Substitutions in a helical minibinder against a Bacillaceae dUTPase

A phenylalanine in a loop marked this site on a Bacillaceae dUTPase, offering an aromatic ring beside a helical surface of mixed polar and hydrophobic side chains.

Target sequence: MELTTLFKRQKELDDYIEQKHDLKSRDLFDEKILALFVEISELANETRCFKFWSLKEPSPKQVILEEYVDGIHFLLSLGLSRNLTPEKAEPFEQEITTTALFNQMYRAIDYFKDQQDEQTFLIVFELYLKLARQLGFTDNDILNAYHDKNNVNFKRQDNNY

Starting binder: MFERLGEYAREYLARPDITSEGKRFLRELMAEVLAGLGDPSLSREEKEAVVDEAIRKARRRFQ

Computed backbone of the complex, before any changes:
Amino acid sequence: MELTTLFKRQKELDDYIEQKHDLKSRDLFDEKILALFVEISELANETRCFKFWSLKEPSPKQVILEEYVDGIHFLLSLGLSRNLTPEKAEPFEQEITTTALFNQMYRAIDYFKDQQDEQTFLIVFELYLKLARQLGFTDNDILNAYHDKNNVNFKRQDNNY
Amino acid sequence: MFERLGEYAREYLARPDITSEGKRFLRELMAEVLAGLGDPSLSREEKEAVVDEAIRKARRRFQ
């Protein structure tokens, strides 16, 4: 997946939000890390992959994709906050259960939080792209949903003027 | 364990001639180790062996 345009679009949104809320001087890395942990957990809830006690079906694929894209927004924003803007990322090819992949995501995010370098950032991103494959999403599905969500986020900020 | 892995990976990542394929190989090894270190079925000794094997794979790749 090519990331350059995604980082450019995310920077436009982040700059707009920071200016509107007078946040330009603040380092929001810890807040964004927590937000990413929350989004990963919310995504797991929509998949229901870990709910061995329940017969309830996963949420519709479109609902899952919308939740998945929220994690993409925070990943891109985290990279920007540390000047980590790699040009591309490729999903890992390992055979893994969805539950184990979610658990691996938590460890990878915590490791990136401590190291804050490009390779640990890419591990998180590339695990997250593997998660999209597990959930049946293509790169085009992600890209289209990201741009649709980004337009909604700008409209939301405009309405609060 | 995490420190050993990180220090070892940084040694290869600092090489001026490392390729994008070499960096990807290291990320794959690090992801495998993160999976193994979180595996509750593995003893501490077995987790150390996961790290040792990743280091051996990196040595063979970057001779």

All structures were computed, and every effect on binding was a prediction from the modelled interface, not a measurement.

The binder had 63 residues, so every residue below numbered 90 or higher belongs to the target. Binder helix 2 supplied most contacts. Its Arg24, Arg27, Glu28 and Ala31 gathered around that phenylalanine, Phe92, while Met30 and Leu34 lay against the target's helices. Helix 1 reached Gln115 and Gln119. Each mutant was compared with the parent, meaning the best design up to that point.

1. After p.Lys23Arg + p.Arg24Lys + p.Glu28Gln + p.Leu34Arg, the binder was predicted to hold the target far more loosely than the parent did. No reliable pose emerged. In the parent, Arg24 hydrogen-bonded to the backbone of Glu90 and Pro91 and formed a salt bridge with Glu126, a network lysine might not sustain. Arg34 also put positive charge where leucine had packed against Arg107 and Ala108. Either could have hurt, and the mutant was dropped.

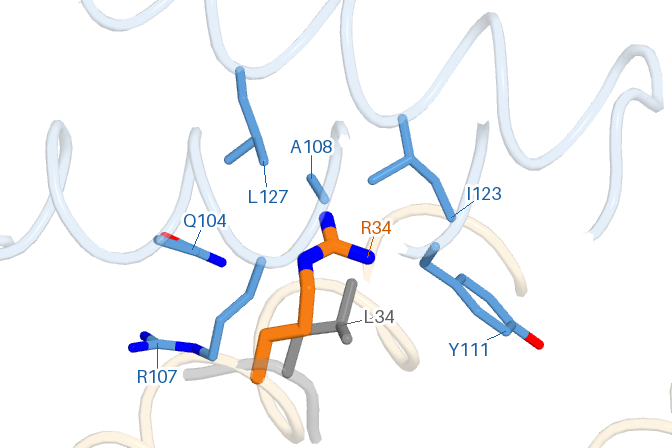
p.Leu34Arg laid onto the parent's pose near Arg107, Ala108 and Tyr111, with the old side chain gray, the new one orange and target residues blue. Throughout, dashed lines are the polar contacts of just the one model drawn; some don't hold up in repeat predictions, and the text doesn't count them.

2. p.Met30Val + p.Ala35Tyr + p.Glu45Ala was expected to leave affinity about intact. On helix 2, Val30 kept methionine's packing against Tyr111 and Ile123, suggesting that a shorter hydrophobic side chain sufficed. Tyr35 still touched Gln104 and also reached Ile96, without net benefit. Position 45, on helix 3, had no lasting target contact. The parent was retained.

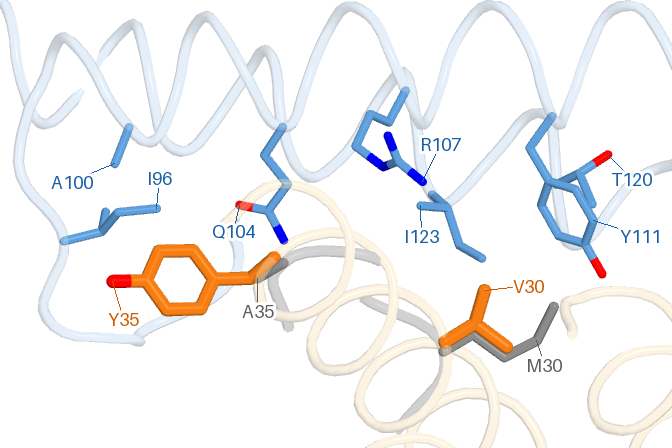
p.Met30Val + p.Ala35Tyr, with target Ile96, Gln104, Tyr111 and Ile123.

3. With p.Arg10Lys + p.Leu13Arg + p.Leu34Gln, binding was expected to fall far below the parent's. The complex could not be modelled with confidence. Arg10 had hydrogen-bonded to Gln115, and the leucines had packed on Gln119 and on Arg107 and Ala108. Making both leucines polar plausibly weakened that packing, and nothing was carried forward.

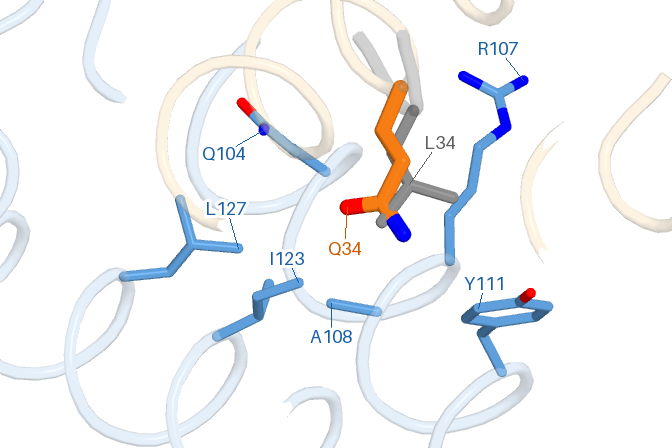
p.Leu34Gln, with target Arg107, Ala108 and Tyr111.

4. For p.Lys23Leu + p.Met30Gln + p.Leu34Phe, the predicted binding outlook was strongly negative. The mutant found no dependable placement and was discarded. Lys23 had rested on Gln119. Gln30 brought a polar amide to the hydrophobic surface of Tyr111 and Ile123, while Phe34 added bulk one helical turn away. Their effects could not be separated.

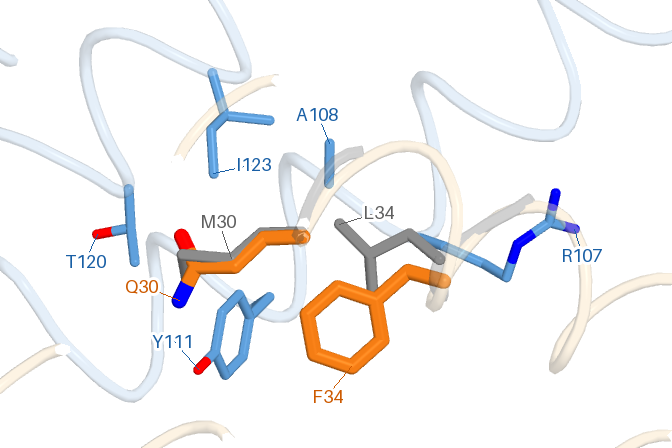
p.Met30Gln + p.Leu34Phe laid onto the parent's pose, near Ala108, Tyr111 and Ile123.

5. If p.Leu13Phe + p.Glu32Asp + p.Arg44Leu went ahead, the parent was predicted to be outperformed. Phe13, on helix 1, packed on Gln119 as leucine had, perhaps giving the amide a broader, flatter surface. Asp32 grazed Gln94, where glutamate had made no steady contact, and position 44 stayed off the interface. No substitution could be credited alone, and all three entered the new parent.

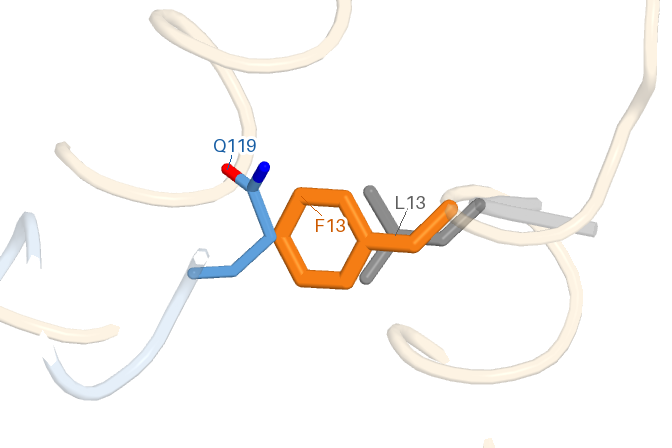
p.Leu13Phe beside target Gln119.

6. p.Phe2Gln + p.Arg24Ser + p.Gly38Gln was predicted to render the binder much less potent. No trustworthy pose remained. Gln2 gave up the ring that had packed on Tyr111, and serine was probably too short for Arg24's bonds to the loop and Glu126. Gln38 added a side chain where glycine had just brushed Arg107. The parent stood.

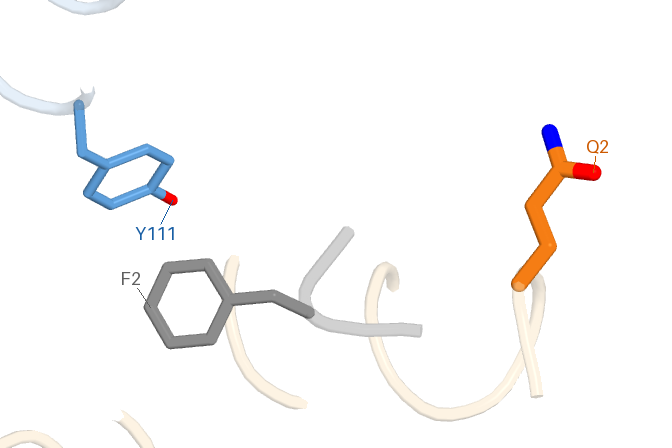
p.Phe2Gln laid onto the parent's pose, beside Tyr111.

7. After p.Gly6Leu + p.Leu34Tyr, the modelled grip on the target was looser than the parent's. Yet contacts grew. Leu6 packed on Gln115, where glycine had only skimmed Tyr111. Tyr34 kept leucine's backbone hydrogen bond to Arg107 and its packing on Ala108, and added Tyr111 and Ile123. The contacts did not explain the loss, although crowding was possible, and the pair was dropped.

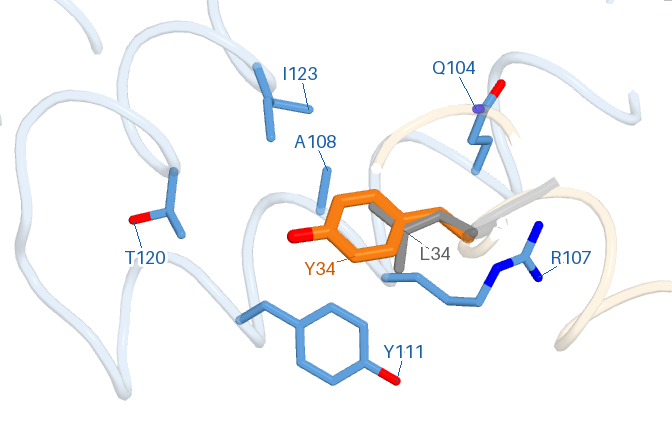
p.Leu34Tyr among target Arg107, Ala108, Tyr111 and Ile123.

8. p.Arg27Ser + p.Glu28Asp was expected to lower affinity sharply. The mutant had no credible pose and was set aside. In the parent, Arg27 lay against Phe92, Gln119, Leu122 and Ile123, hydrogen-bonded to Gln119 and paired with Glu126. Serine offered neither that long packing surface nor the charge. Asp28 also shortened a side chain that had leaned on Phe92.

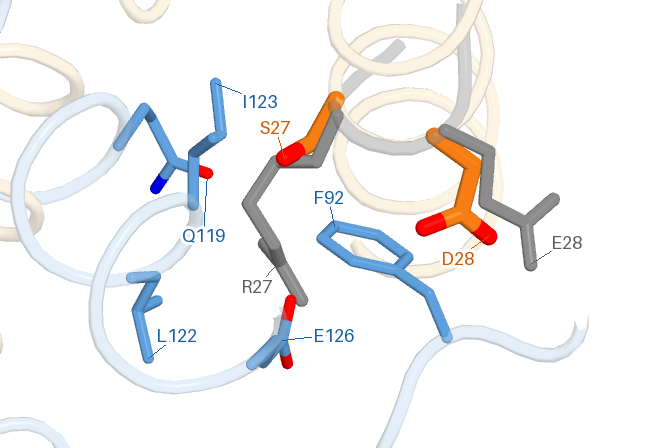
p.Arg27Ser + p.Glu28Asp laid onto the parent's pose, near Phe92, Gln119 and Glu126.

9. Once p.Arg27Ala + p.Gly38Arg was considered, predicted binding decreased steeply. Again the binder could not be placed with confidence, and the parent remained. Arg38 may have been repelled by nearby Arg107. However, the change shared with mutant 8 was the loss of Arg27, which pointed to that arginine as an anchor.

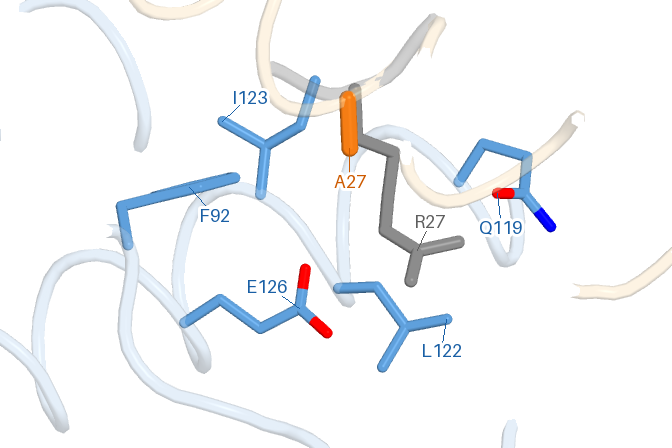
p.Arg27Ala laid onto the parent's pose, near Phe92, Leu122, Ile123 and Glu126.

10. For p.Glu28Lys + p.Met30Leu + p.Leu44Glu + p.Phe62Met, the computed binding outlook was negative. Lys28 kept the Phe92 contact and added a hydrogen bond to Gln94, while Leu30 still met Tyr111 and Ile123. Elsewhere, Ala35 settled on Gln104, Leu34 traded Ala108 for Tyr111, and Arg24 left Phe92. Positions 44 and 62, on helix 3, had no steady target contact but might have affected the fold. The cause remained unclear, and the set was dropped.

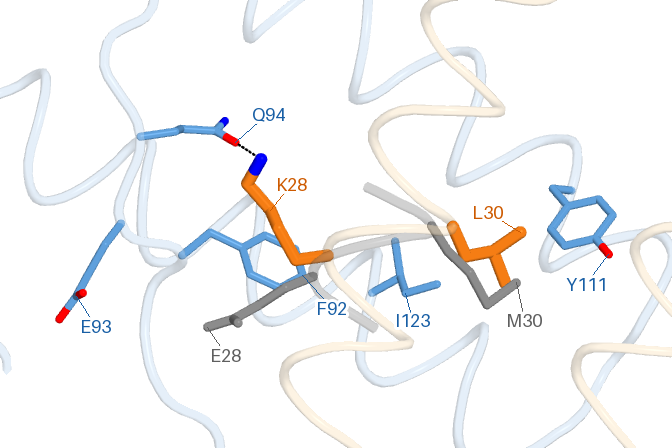
p.Glu28Lys + p.Met30Leu, with target Phe92, Gln94, Tyr111 and Ile123.

11. Had p.Arg10Lys + p.Phe13Trp + p.Ala35Pro + p.Gly36Arg gone ahead, the parent would have been by far the better predicted binder, so it was kept. Lys10 preserved the bond to Gln115, Trp13 spread from Gln119 onto Glu118, and position 36 stayed clear of the target. Pro35 pressed on Gln104, which alanine had only grazed, but proline lacks the backbone NH a helix needs. Distortion of helix 2 might explain why Arg24 left Phe92 and Arg27, though now packing on Glu126, lost its hydrogen bond to Gln119.

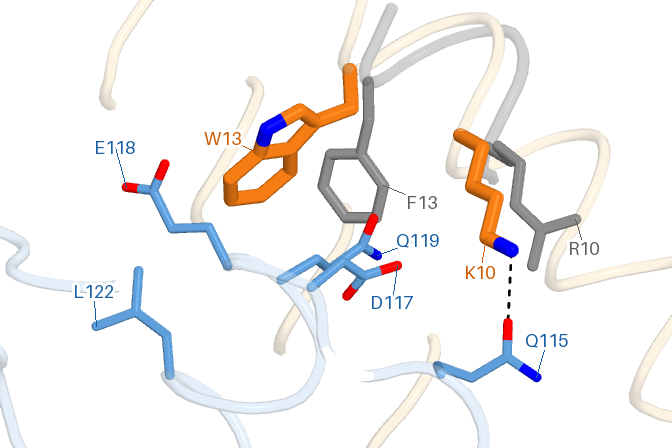
p.Arg10Lys + p.Phe13Trp, with target Gln115, Glu118 and Gln119.

12. p.Gly6Ala + p.Tyr8Leu + p.Arg10Lys + p.Ala35Gly was predicted to make the binder more potent. The contacts hardly changed and did not explain the gain. Lys10 still bonded to Gln115, Ala6 and Gly35 lightly touched Tyr111 and Gln104 respectively, and Leu8 stayed off the interface. Alanine may have steadied helix 1 better than glycine. All four were carried forward, suggesting that Lys10 had not been the main problem in mutants 3 and 11.

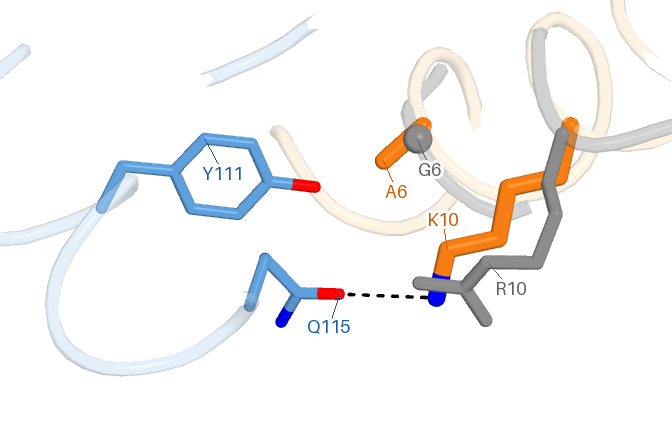
p.Gly6Ala + p.Arg10Lys, with target Tyr111 and Gln115.

13. After p.Lys10Gln + p.Leu34Phe, the binder was expected to hold on more loosely than the parent. Gln10 lost the hydrogen bond to Gln115, making only faint contacts there and at Tyr111 and Asp117. Phe34 extended onto Tyr111 and Ile123, the backbone bond to Arg107 passed to Leu37, and Lys23 packed on Gln119. As in mutant 7, a ring at position 34 touched more of the target without a net gain. Neither substitution was kept.

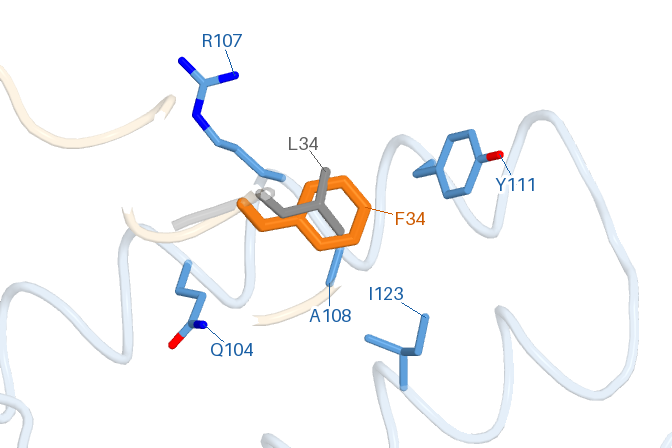
p.Leu34Phe among target Arg107, Ala108, Tyr111 and Ile123.

14. p.Glu28Lys + p.Gly36Lys was expected to raise affinity, and the mutant became the parent. Lys28 packed on Phe92 as glutamate had, and positive charge may have better suited a loop bearing Glu90 and Glu93. Lys36 made no steady contact but could have stiffened helix 2, and Leu34 gained packing on Tyr111. Lys28 had also appeared in the predicted weaker mutant 10, so any benefit from it depended on its companions.

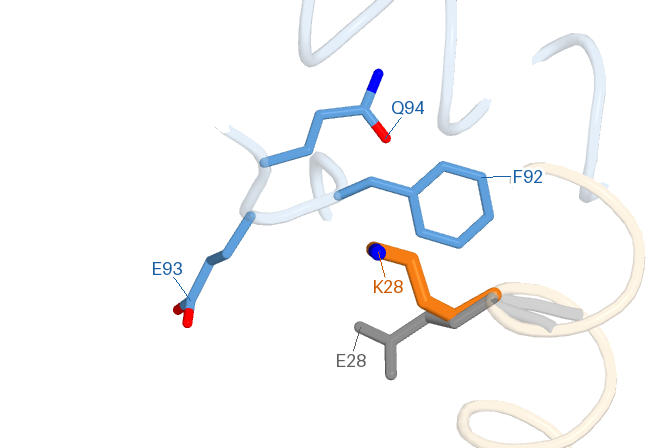
p.Glu28Lys beside target Phe92, Glu93 and Gln94.

15. With p.Phe2Val + p.Glu3Asp, binding was expected to decrease relative to the parent. At the start of helix 1, Val2 only grazed Tyr111, against which the phenylalanine had packed, and Asp3 lost glutamate's slight contact with the same ring. Lys28 gained packing on Gln94, apparently too little to compensate. The parent was retained.

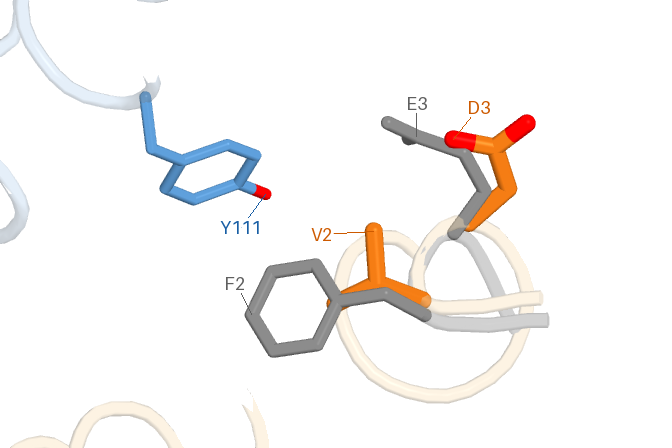
p.Phe2Val + p.Glu3Asp beside target Tyr111.

16. For p.Ser20Pro + p.Lys23Ala + p.Met30Val, the predicted binding outlook was neutral. Position 20 stayed off the interface, at the start of helix 2, where proline is usually tolerated. Ala23 brushed Gln119 as lysine had, and Val30 again preserved packing on Tyr111 and Ile123. The parent was left unchanged.

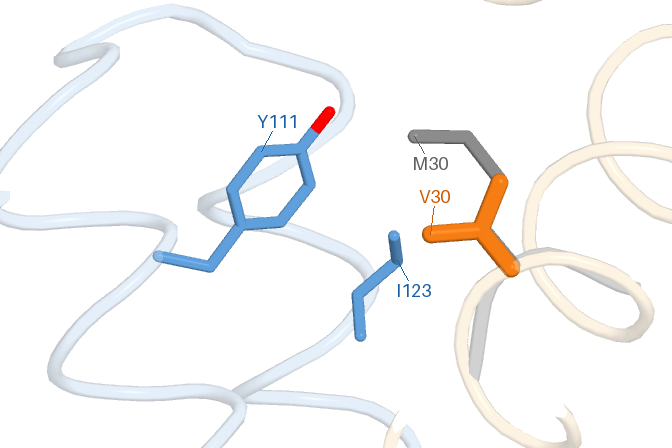
p.Met30Val, with target Tyr111 and Ile123.

The best design overall was mutant 14, which combined the substitutions of mutants 5, 12 and 14. It had a confidently modelled interface and was predicted to bind far better than the start.

Final binder: MFERLAELAKEYFARPDITSEGKRFLRKLMADVLGKLGDPSLSLEEKEAVVDEAIRKARRRFQ

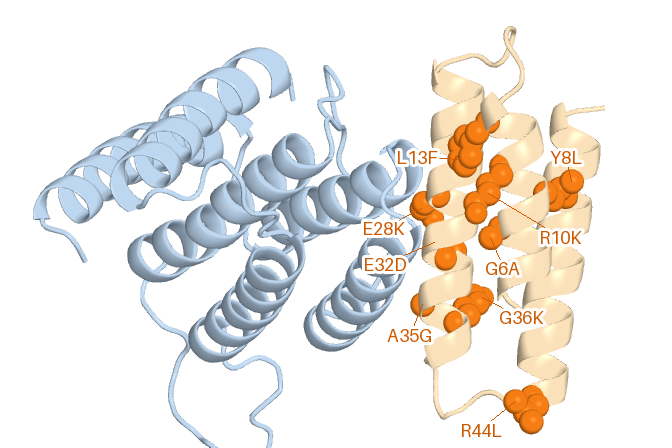
The whole final complex, with the target pale blue, the binder pale orange and side chains that differ from the start as orange spheres.

Although no substitution was tested alone, the predictions favored a binder built on helix 2. They favored arginine at position 27, spanning Phe92, Leu122 and Ile123 and bonding to Gln119 and Glu126, and arginine at 24 for the loop backbone. Lys28 and a small Ala31 completed the packing around Phe92. Position 30 suited a hydrophobic methionine or valine against Tyr111 and Ile123, and position 34 suited leucine. On helix 1, they favored phenylalanine at 2 for Tyr111, lysine or arginine at 10 for Gln115, and phenylalanine at 13 for Gln119.

The predictions disfavored mutants that shortened either anchoring arginine, removed the ring at 2, made 13, 30 or 34 polar, put an aromatic at 34 or a long side chain at 38, or placed proline well inside helix 2. Extra contacts alone were no assurance of better predicted binding.